Target, the RlpA-like protein double-psi beta-barrel domain-containing protein from Lentinula: MFDFNHRTPQIALIIGLFLLLLTKLTHGQVSNGTATIIPTGPGPITGACGTVYGAYDLVAGVPTSVFNSGEVCSKIVAVTWQGKTSQFEVVDSCSSCNTSDINLAPAAFTQFLPEEDGILMEIDWVFVD

Starting design, a 63-residue minibinder: SPEAREVAEALGRLRRHRRFLLDAVRAEGGTPEAAERLYEEFRPKYQELNQEWVEAQERLAAQ

The site spans strands and loops of the target. It includes a loop at P44, the stretch from G50 to V59, and strand residues S74, I76 and Q87 to E89. Target L58, I76 and F88 offer nonpolar surface, while D57 and E89 are acidic. The binder meets them with two helices. All structures and binding effects here are computed, not measured. Each mutant is compared with its parent, the best design so far.

The first mutant combines L11→I, R18→H, E36→D and N50→S. On helix 1, L11 rests on target I76 and R18 forms salt bridges with target D57 and E89. On helix 2, E36 touches target P44, while N50 meets target L58 and hydrogen-bonds to the Y56 backbone. The computed binding call is a large loss. The mutant has no reliable placement on the target. Histidine is short and mostly uncharged, so lost salt bridges are a plausible cause, though no replacement is isolated.

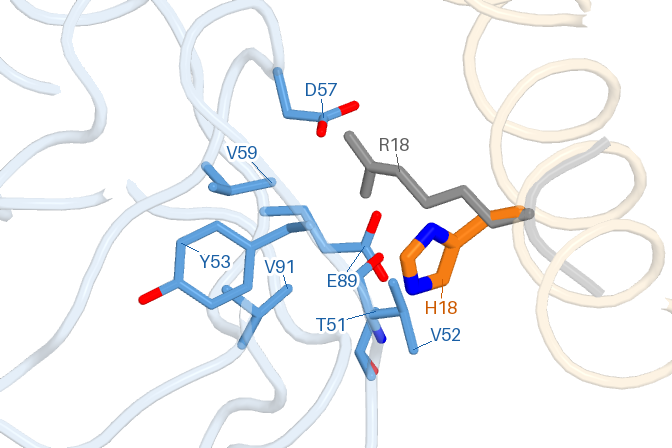
R18→H overlaid on the parent's pose, with the old side chain gray, the new one orange, and target residues including D57 and E89 blue. Dashes in these pictures mark polar contacts in a single prediction; the text goes by what most predictions agree on, which may be fewer bonds.

Next come E36→Q, Y39→F, Q51→R and W53→Y, all on helix 2. E36 touches target P44, and Q51 has no steady partner. Y39 lies against target P44, Y53, G54, Y56 and D57, hydrogen-bonding to D57 and the G54 backbone. W53 sits on target L58, I76, Q87 and F88. Our model estimates that the set sharply diminishes binding. No dependable pose emerges. The missing hydroxyl at binder position 39 and the smaller ring at 53 may both contribute.

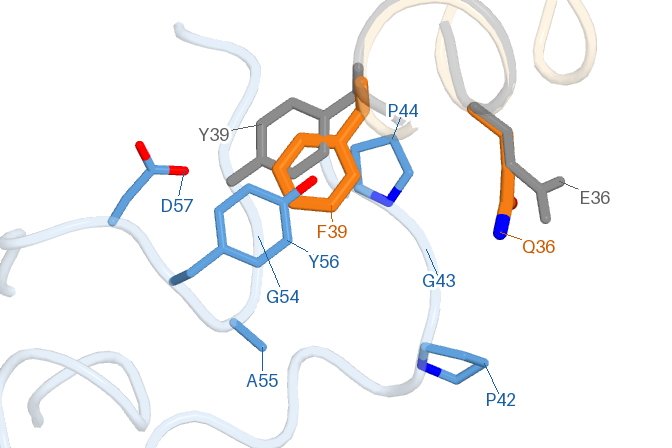
Y39→F and E36→Q overlaid on the parent's pose, near target P44, G54 and D57.

E40→K is paired with W53→Y. E40 only grazes target Y56, whereas W53 covers the nonpolar patch around target I76. For binding, the pair is predicted to be strongly detrimental. The bound arrangement is uncertain, and this mutant alone cannot separate the charge reversal from the change of ring.

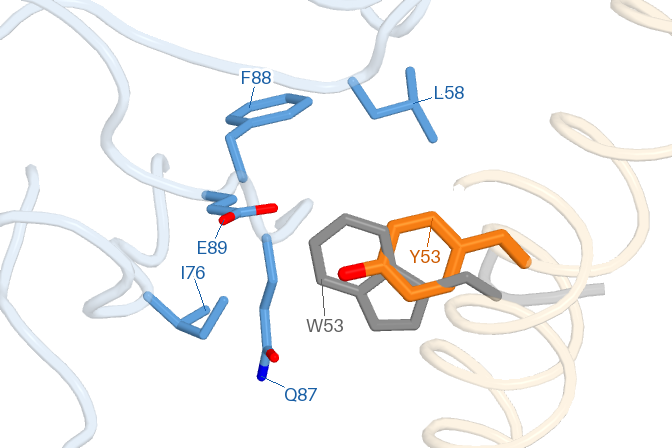
W53→Y beside target L58, I76, Q87 and F88.

Another mutant carries A24→V, E36→Q, N50→T and W53→Y. A24, on helix 1, makes no lasting contact. E36 meets target P44, N50 bonds to the target Y56 backbone, and both N50 and W53 lean on target L58. The predicted binding call is a large loss, with no trustworthy pose. Valine and threonine branch close to the backbone and generally suit helices poorly, which may add to any cost at binder position 53.

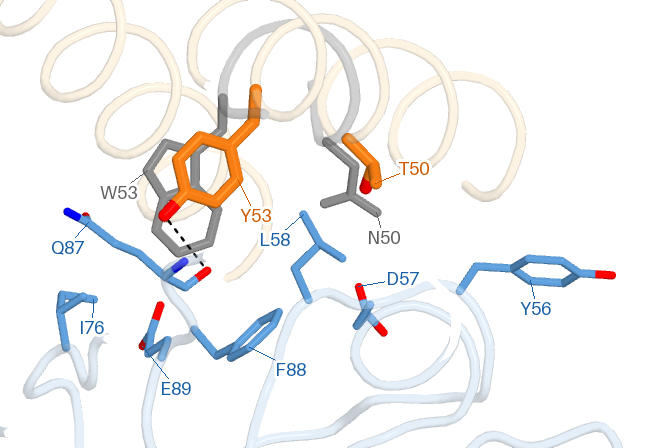
W53→Y and N50→T with target Y56, L58, I76 and F88.

W53→Y now stands alone, replacing the indole that contacts target L58, I76, Q87 and F88. Our model estimates that it diminishes binding. The complex is again poorly defined, and tyrosine probably covers this broad patch less well than tryptophan. The drop is milder than in the combinations containing it, suggesting that their other replacements carry costs too.

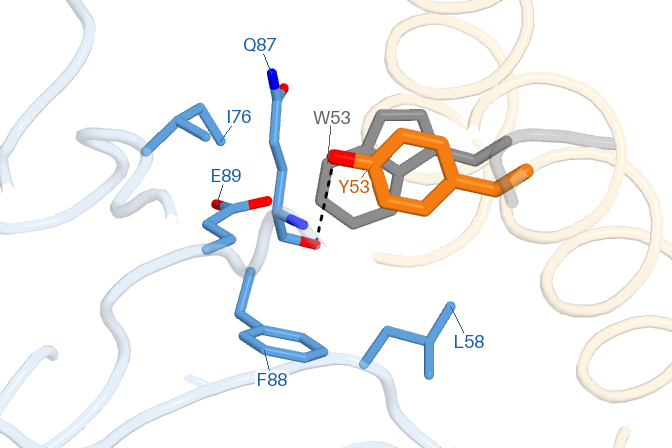
W53→Y among target L58, I76, Q87, F88 and E89.

L11→W enlarges the helix 1 side chain that rests on target I76. For binding, it is predicted to be strongly detrimental, and no settled pose is found. Binder W53 already touches the same isoleucine, so there may be too little room for a second indole.

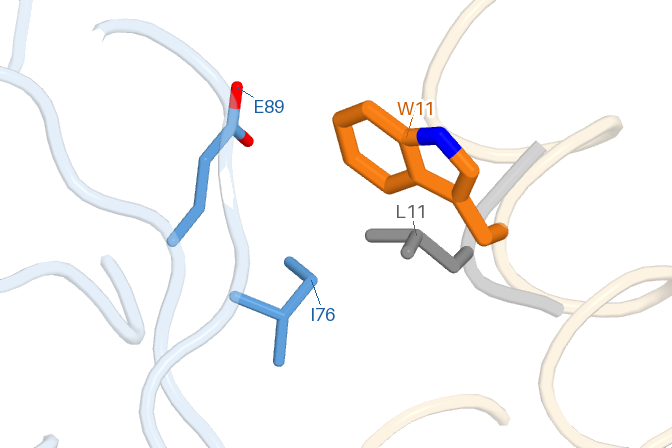
L11→W overlaid on the parent's pose, beside target I76 and E89.

Q57→R changes a residue late in helix 2 that lies against target Q87 and hydrogen-bonds to its backbone. The computed binding call is a large loss. The arginine's contacts cannot be assigned with confidence. A long, charged side chain may be hard to accommodate so close to the nonpolar patch.

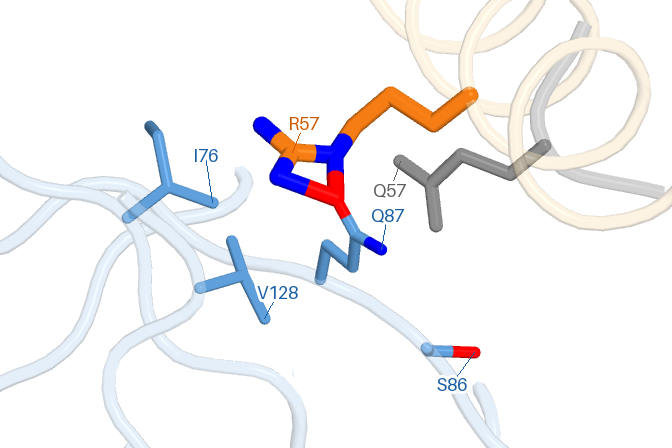
Q57→R with target I76, S86, Q87 and V128.

L22→E places an acid on helix 1, where leucine just brushes target G50 and V52. Our model estimates that it boosts binding. E22 settles against target V52 and hydrogen-bonds to its backbone, and binder R43 gains a hydrogen bond to target Y56. The carboxylate likely helps by engaging a backbone group that a leucine side chain cannot. This mutant becomes the parent.

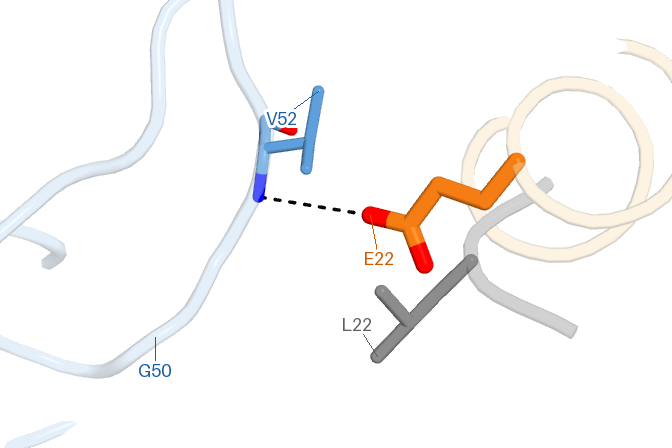
L22→E next to target G50 and V52.

R18→H, Y39→S, R43→F and W53→T are made together. R18 pairs with target D57 and E89, Y39 bonds to target G54 and D57, R43 bonds to target Y56, and W53 covers the nonpolar patch. For binding, the set is predicted to be strongly detrimental. No reliable complex results. Charge, hydrogen bonding and aromatic bulk change at once, so the blame cannot be divided.

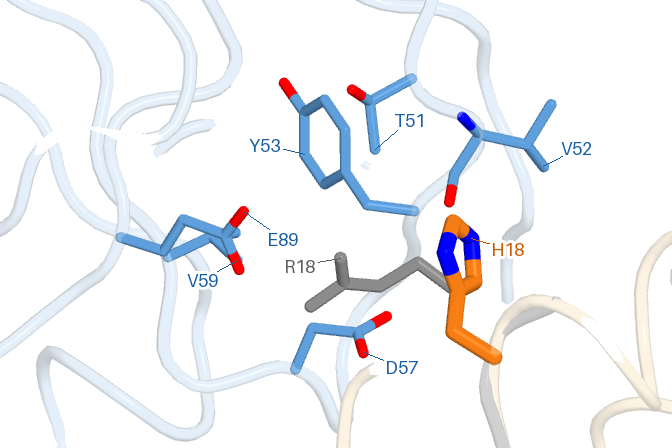
R18→H overlaid on the parent's pose, near target T51, D57 and E89.

R18→M alone alters the residue that touches target T51 and forms salt bridges with D57 and E89. The predicted binding call is a large loss, without a clear pose. Methionine is long and flexible but neutral, which points to the charged end of arginine as the useful part beside these acids.

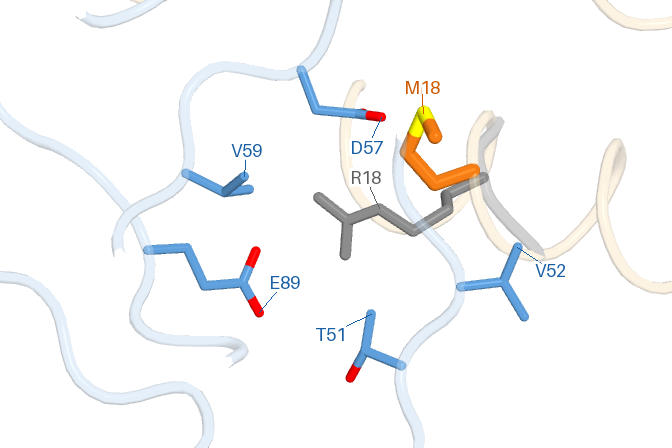
R18→M overlaid on the parent's pose, with target T51, D57, V59 and E89.

Y46→L and V54→Y follow on helix 2. Y46 lies against target D57, and V54 is at the edge of contact with target L58 and Q111. Our model estimates that the pair boosts binding. L46 only skims target D57, while the new Y54 hydrogen-bonds to target K84 and rests on Q111. Binder N50 shifts its hydrogen bond from the target Y56 backbone to D57, Y39 picks up target V52, and R43 loses its bond to target Y56. Either the tyrosine's reach or the extra room near target D57 could explain the gain. Both replacements pass into the parent.

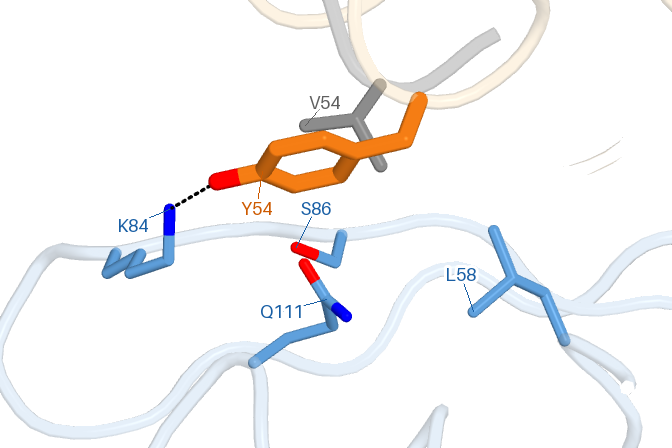
V54→Y with target L58, K84, S86 and Q111.

Q47→L swaps an amide for a hydrocarbon at a helix 2 position touching target Y56. For binding, it is predicted to be strongly detrimental. L47 still lies against target Y56, so the contacts do not explain the result.

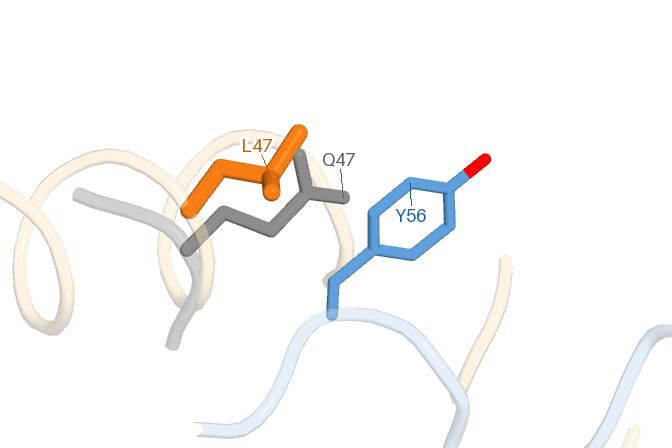
Q47→L beside target Y56.

The next mutant has E22→P, E36→R, Y39→F and Q47→I. In this parent, E22 touches target T51, E36 target P44 and Q47 target Y56, and Y39 hydrogen-bonds to target D57 and the G54 backbone. The computed binding call is a large loss, and the binder's placement is uncertain. Proline may distort helix 1 and phenylalanine lacks the hydrogen-bonding hydroxyl, but neither is tested alone.

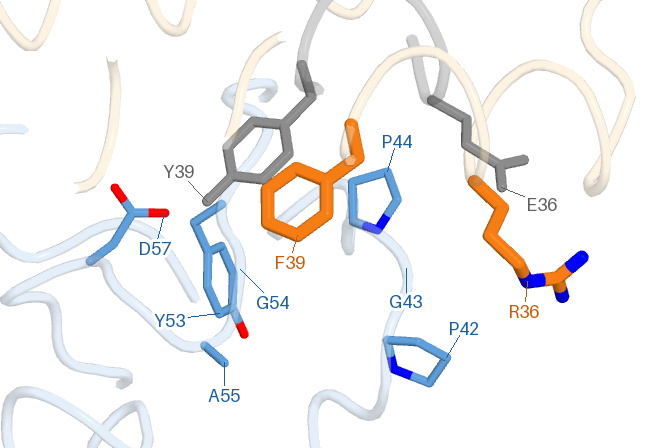
Y39→F and E36→R near target P44, Y53, G54 and D57.

L11→F, R18→L, E22→R and N50→E come as a group. L11 contacts target I76, R18 pairs with target D57 and E89, E22 touches target T51, and N50 bonds to target D57 and the L58 backbone. Our model estimates that they greatly diminish binding. There is no dependable pose to inspect. Removing a positive charge near target D57 while adding a negative one could be part of the cost.

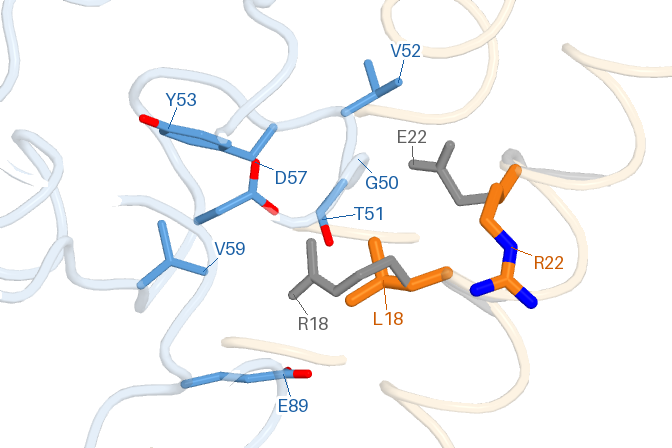
R18→L and E22→R overlaid on the parent's pose, with target T51, V52, D57 and E89.

L21→A, A35→G, R43→G and Q47→N each shorten a side chain. L21 grazes target V52 and A35 sits against it, while R43 and Q47 contact target Y56. For binding, the set is predicted to be strongly detrimental. No well-defined complex appears. Thinner packing is one possible reason, and glycines loosening helix 2 are another.

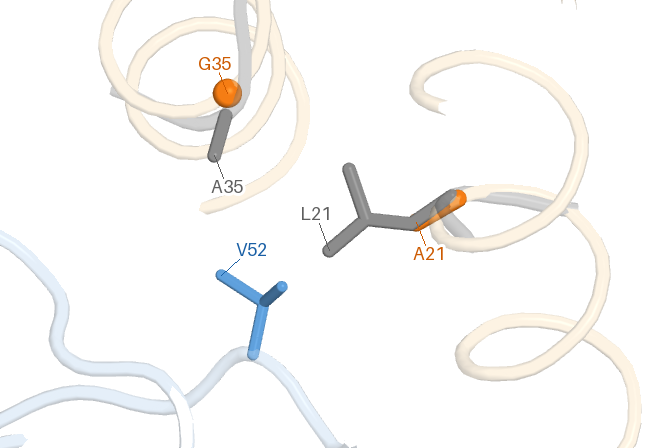
A35→G and L21→A overlaid on the parent's pose, beside target V52.

R18→E reverses the charge of the residue lying on target T51 and paired with D57 and E89. The predicted binding call is a large loss, with no reliable pose. Glutamate would probably repel both target acids, in keeping with the need for positive charge suggested by R18→M.

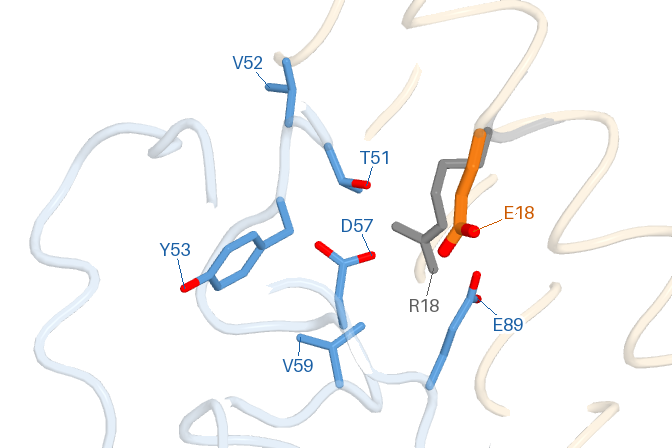
R18→E overlaid on the parent's pose, near target T51, D57 and E89.

Q57→L replaces the glutamine that touches target Q87 and bonds to its backbone. Our model estimates that it greatly boosts binding. L57 gives up the hydrogen bond but stays against target Q87. Binder Y39 gains bonds to the target A55 and Y56 backbones and E36 reaches target G43. In exchange, Y39 leaves target V52, Q47 leaves target Y56, and N50 loses its bond to target D57. Read alongside Q57→R, this suggests that a moderately sized, nonpolar, helix-friendly residue suits the spot one turn from binder W53. The replacement is carried forward.

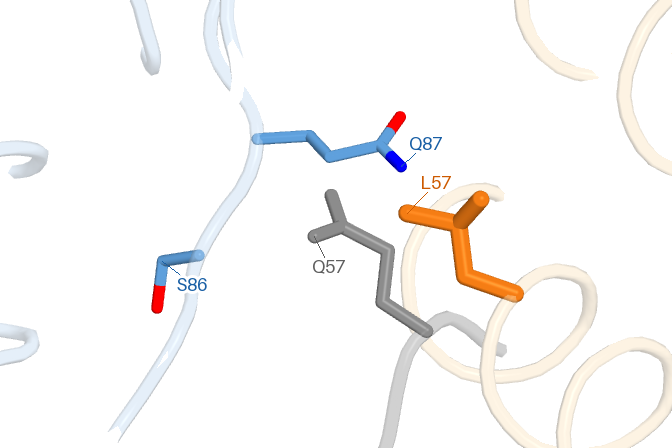
Q57→L next to target S86 and Q87.

R18→K, F20→A, E36→Q and Y54→V are applied to that parent. R18 touches target T51 and pairs with D57 and E89, F20 has no steady contact, and E36 lies on target P42 and G43. Y54 now contacts target L58 and Q111 and bonds to the Q87 backbone. For binding, the set is predicted to be beneficial. K18 keeps only the salt bridge to target E89, Q36 rests on target P44, A20 has no stable partner, and V54 just brushes target L58 and Q111. Binder L21 and Q47 settle against target V52 and Y56, respectively. Binder R15 loses a salt bridge to target E89, and hydrogen bonds from Y39 to the target A55 backbone and from E40 to target Y56 disappear. These mixed changes do not clearly explain the gain, and no single replacement can take credit. All four are kept.

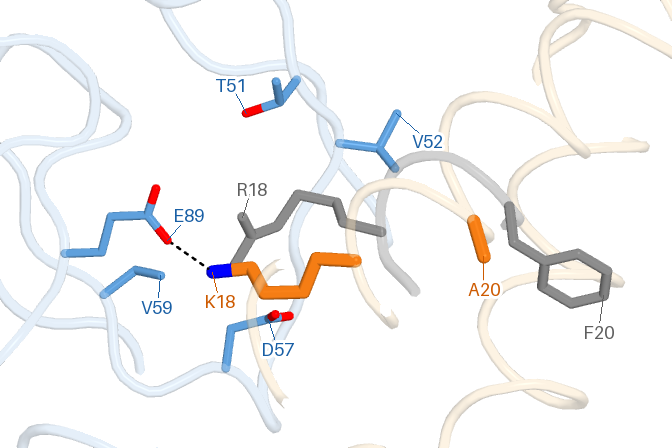
R18→K and F20→A with target T51, V52, D57, V59 and E89.

This mutant is the best design of the series: SPEAREVAEALGRLRRHKRALEDAVRAEGGTPEAAQRLYEEFRPKLQELNQEWVEALERLAAQ

It differs from the start by R18→K, F20→A, L22→E, E36→Q, Y46→L and Q57→L, with position 54 back at valine. It is predicted to bind far better than the start, and its interface is modelled with confidence.

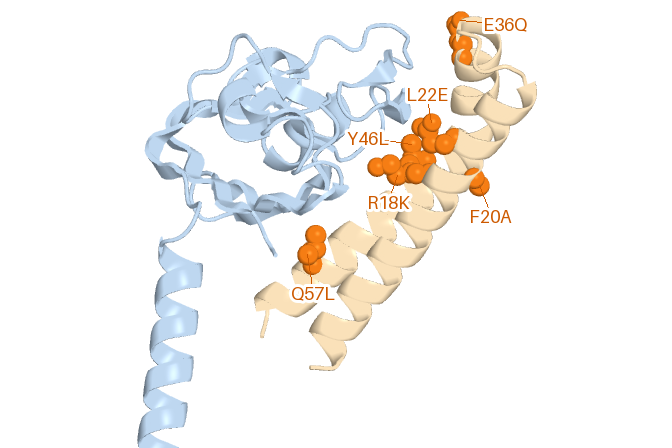
The whole final complex, with the target pale blue, the binder pale orange, and side chains that differ from the start as orange spheres.

Against this target, the predictions favor well-fitted nonpolar side chains over target L58, I76, Q87 and F88: tryptophan at binder position 53, with leucines at 11 and 57. They favor a positive charge at binder position 18 facing target E89, either arginine or, in the one combination tried, lysine. Glutamate at binder position 22 suits the target V52 backbone, and glutamine is preferred to leucine at 47, beside target Y56. The best design also keeps binder Y39 and N50 hydrogen-bonded to the target's G54 to D57 loop, and R15 to the target S74 backbone, although none of these is replaced alone.

The predictions disfavor neutral or acidic residues at binder position 18, tryptophan at 11, tyrosine at 53 and arginine at 57. Proline and glycine within the helices also look worth avoiding, though that evidence comes only from combined replacements.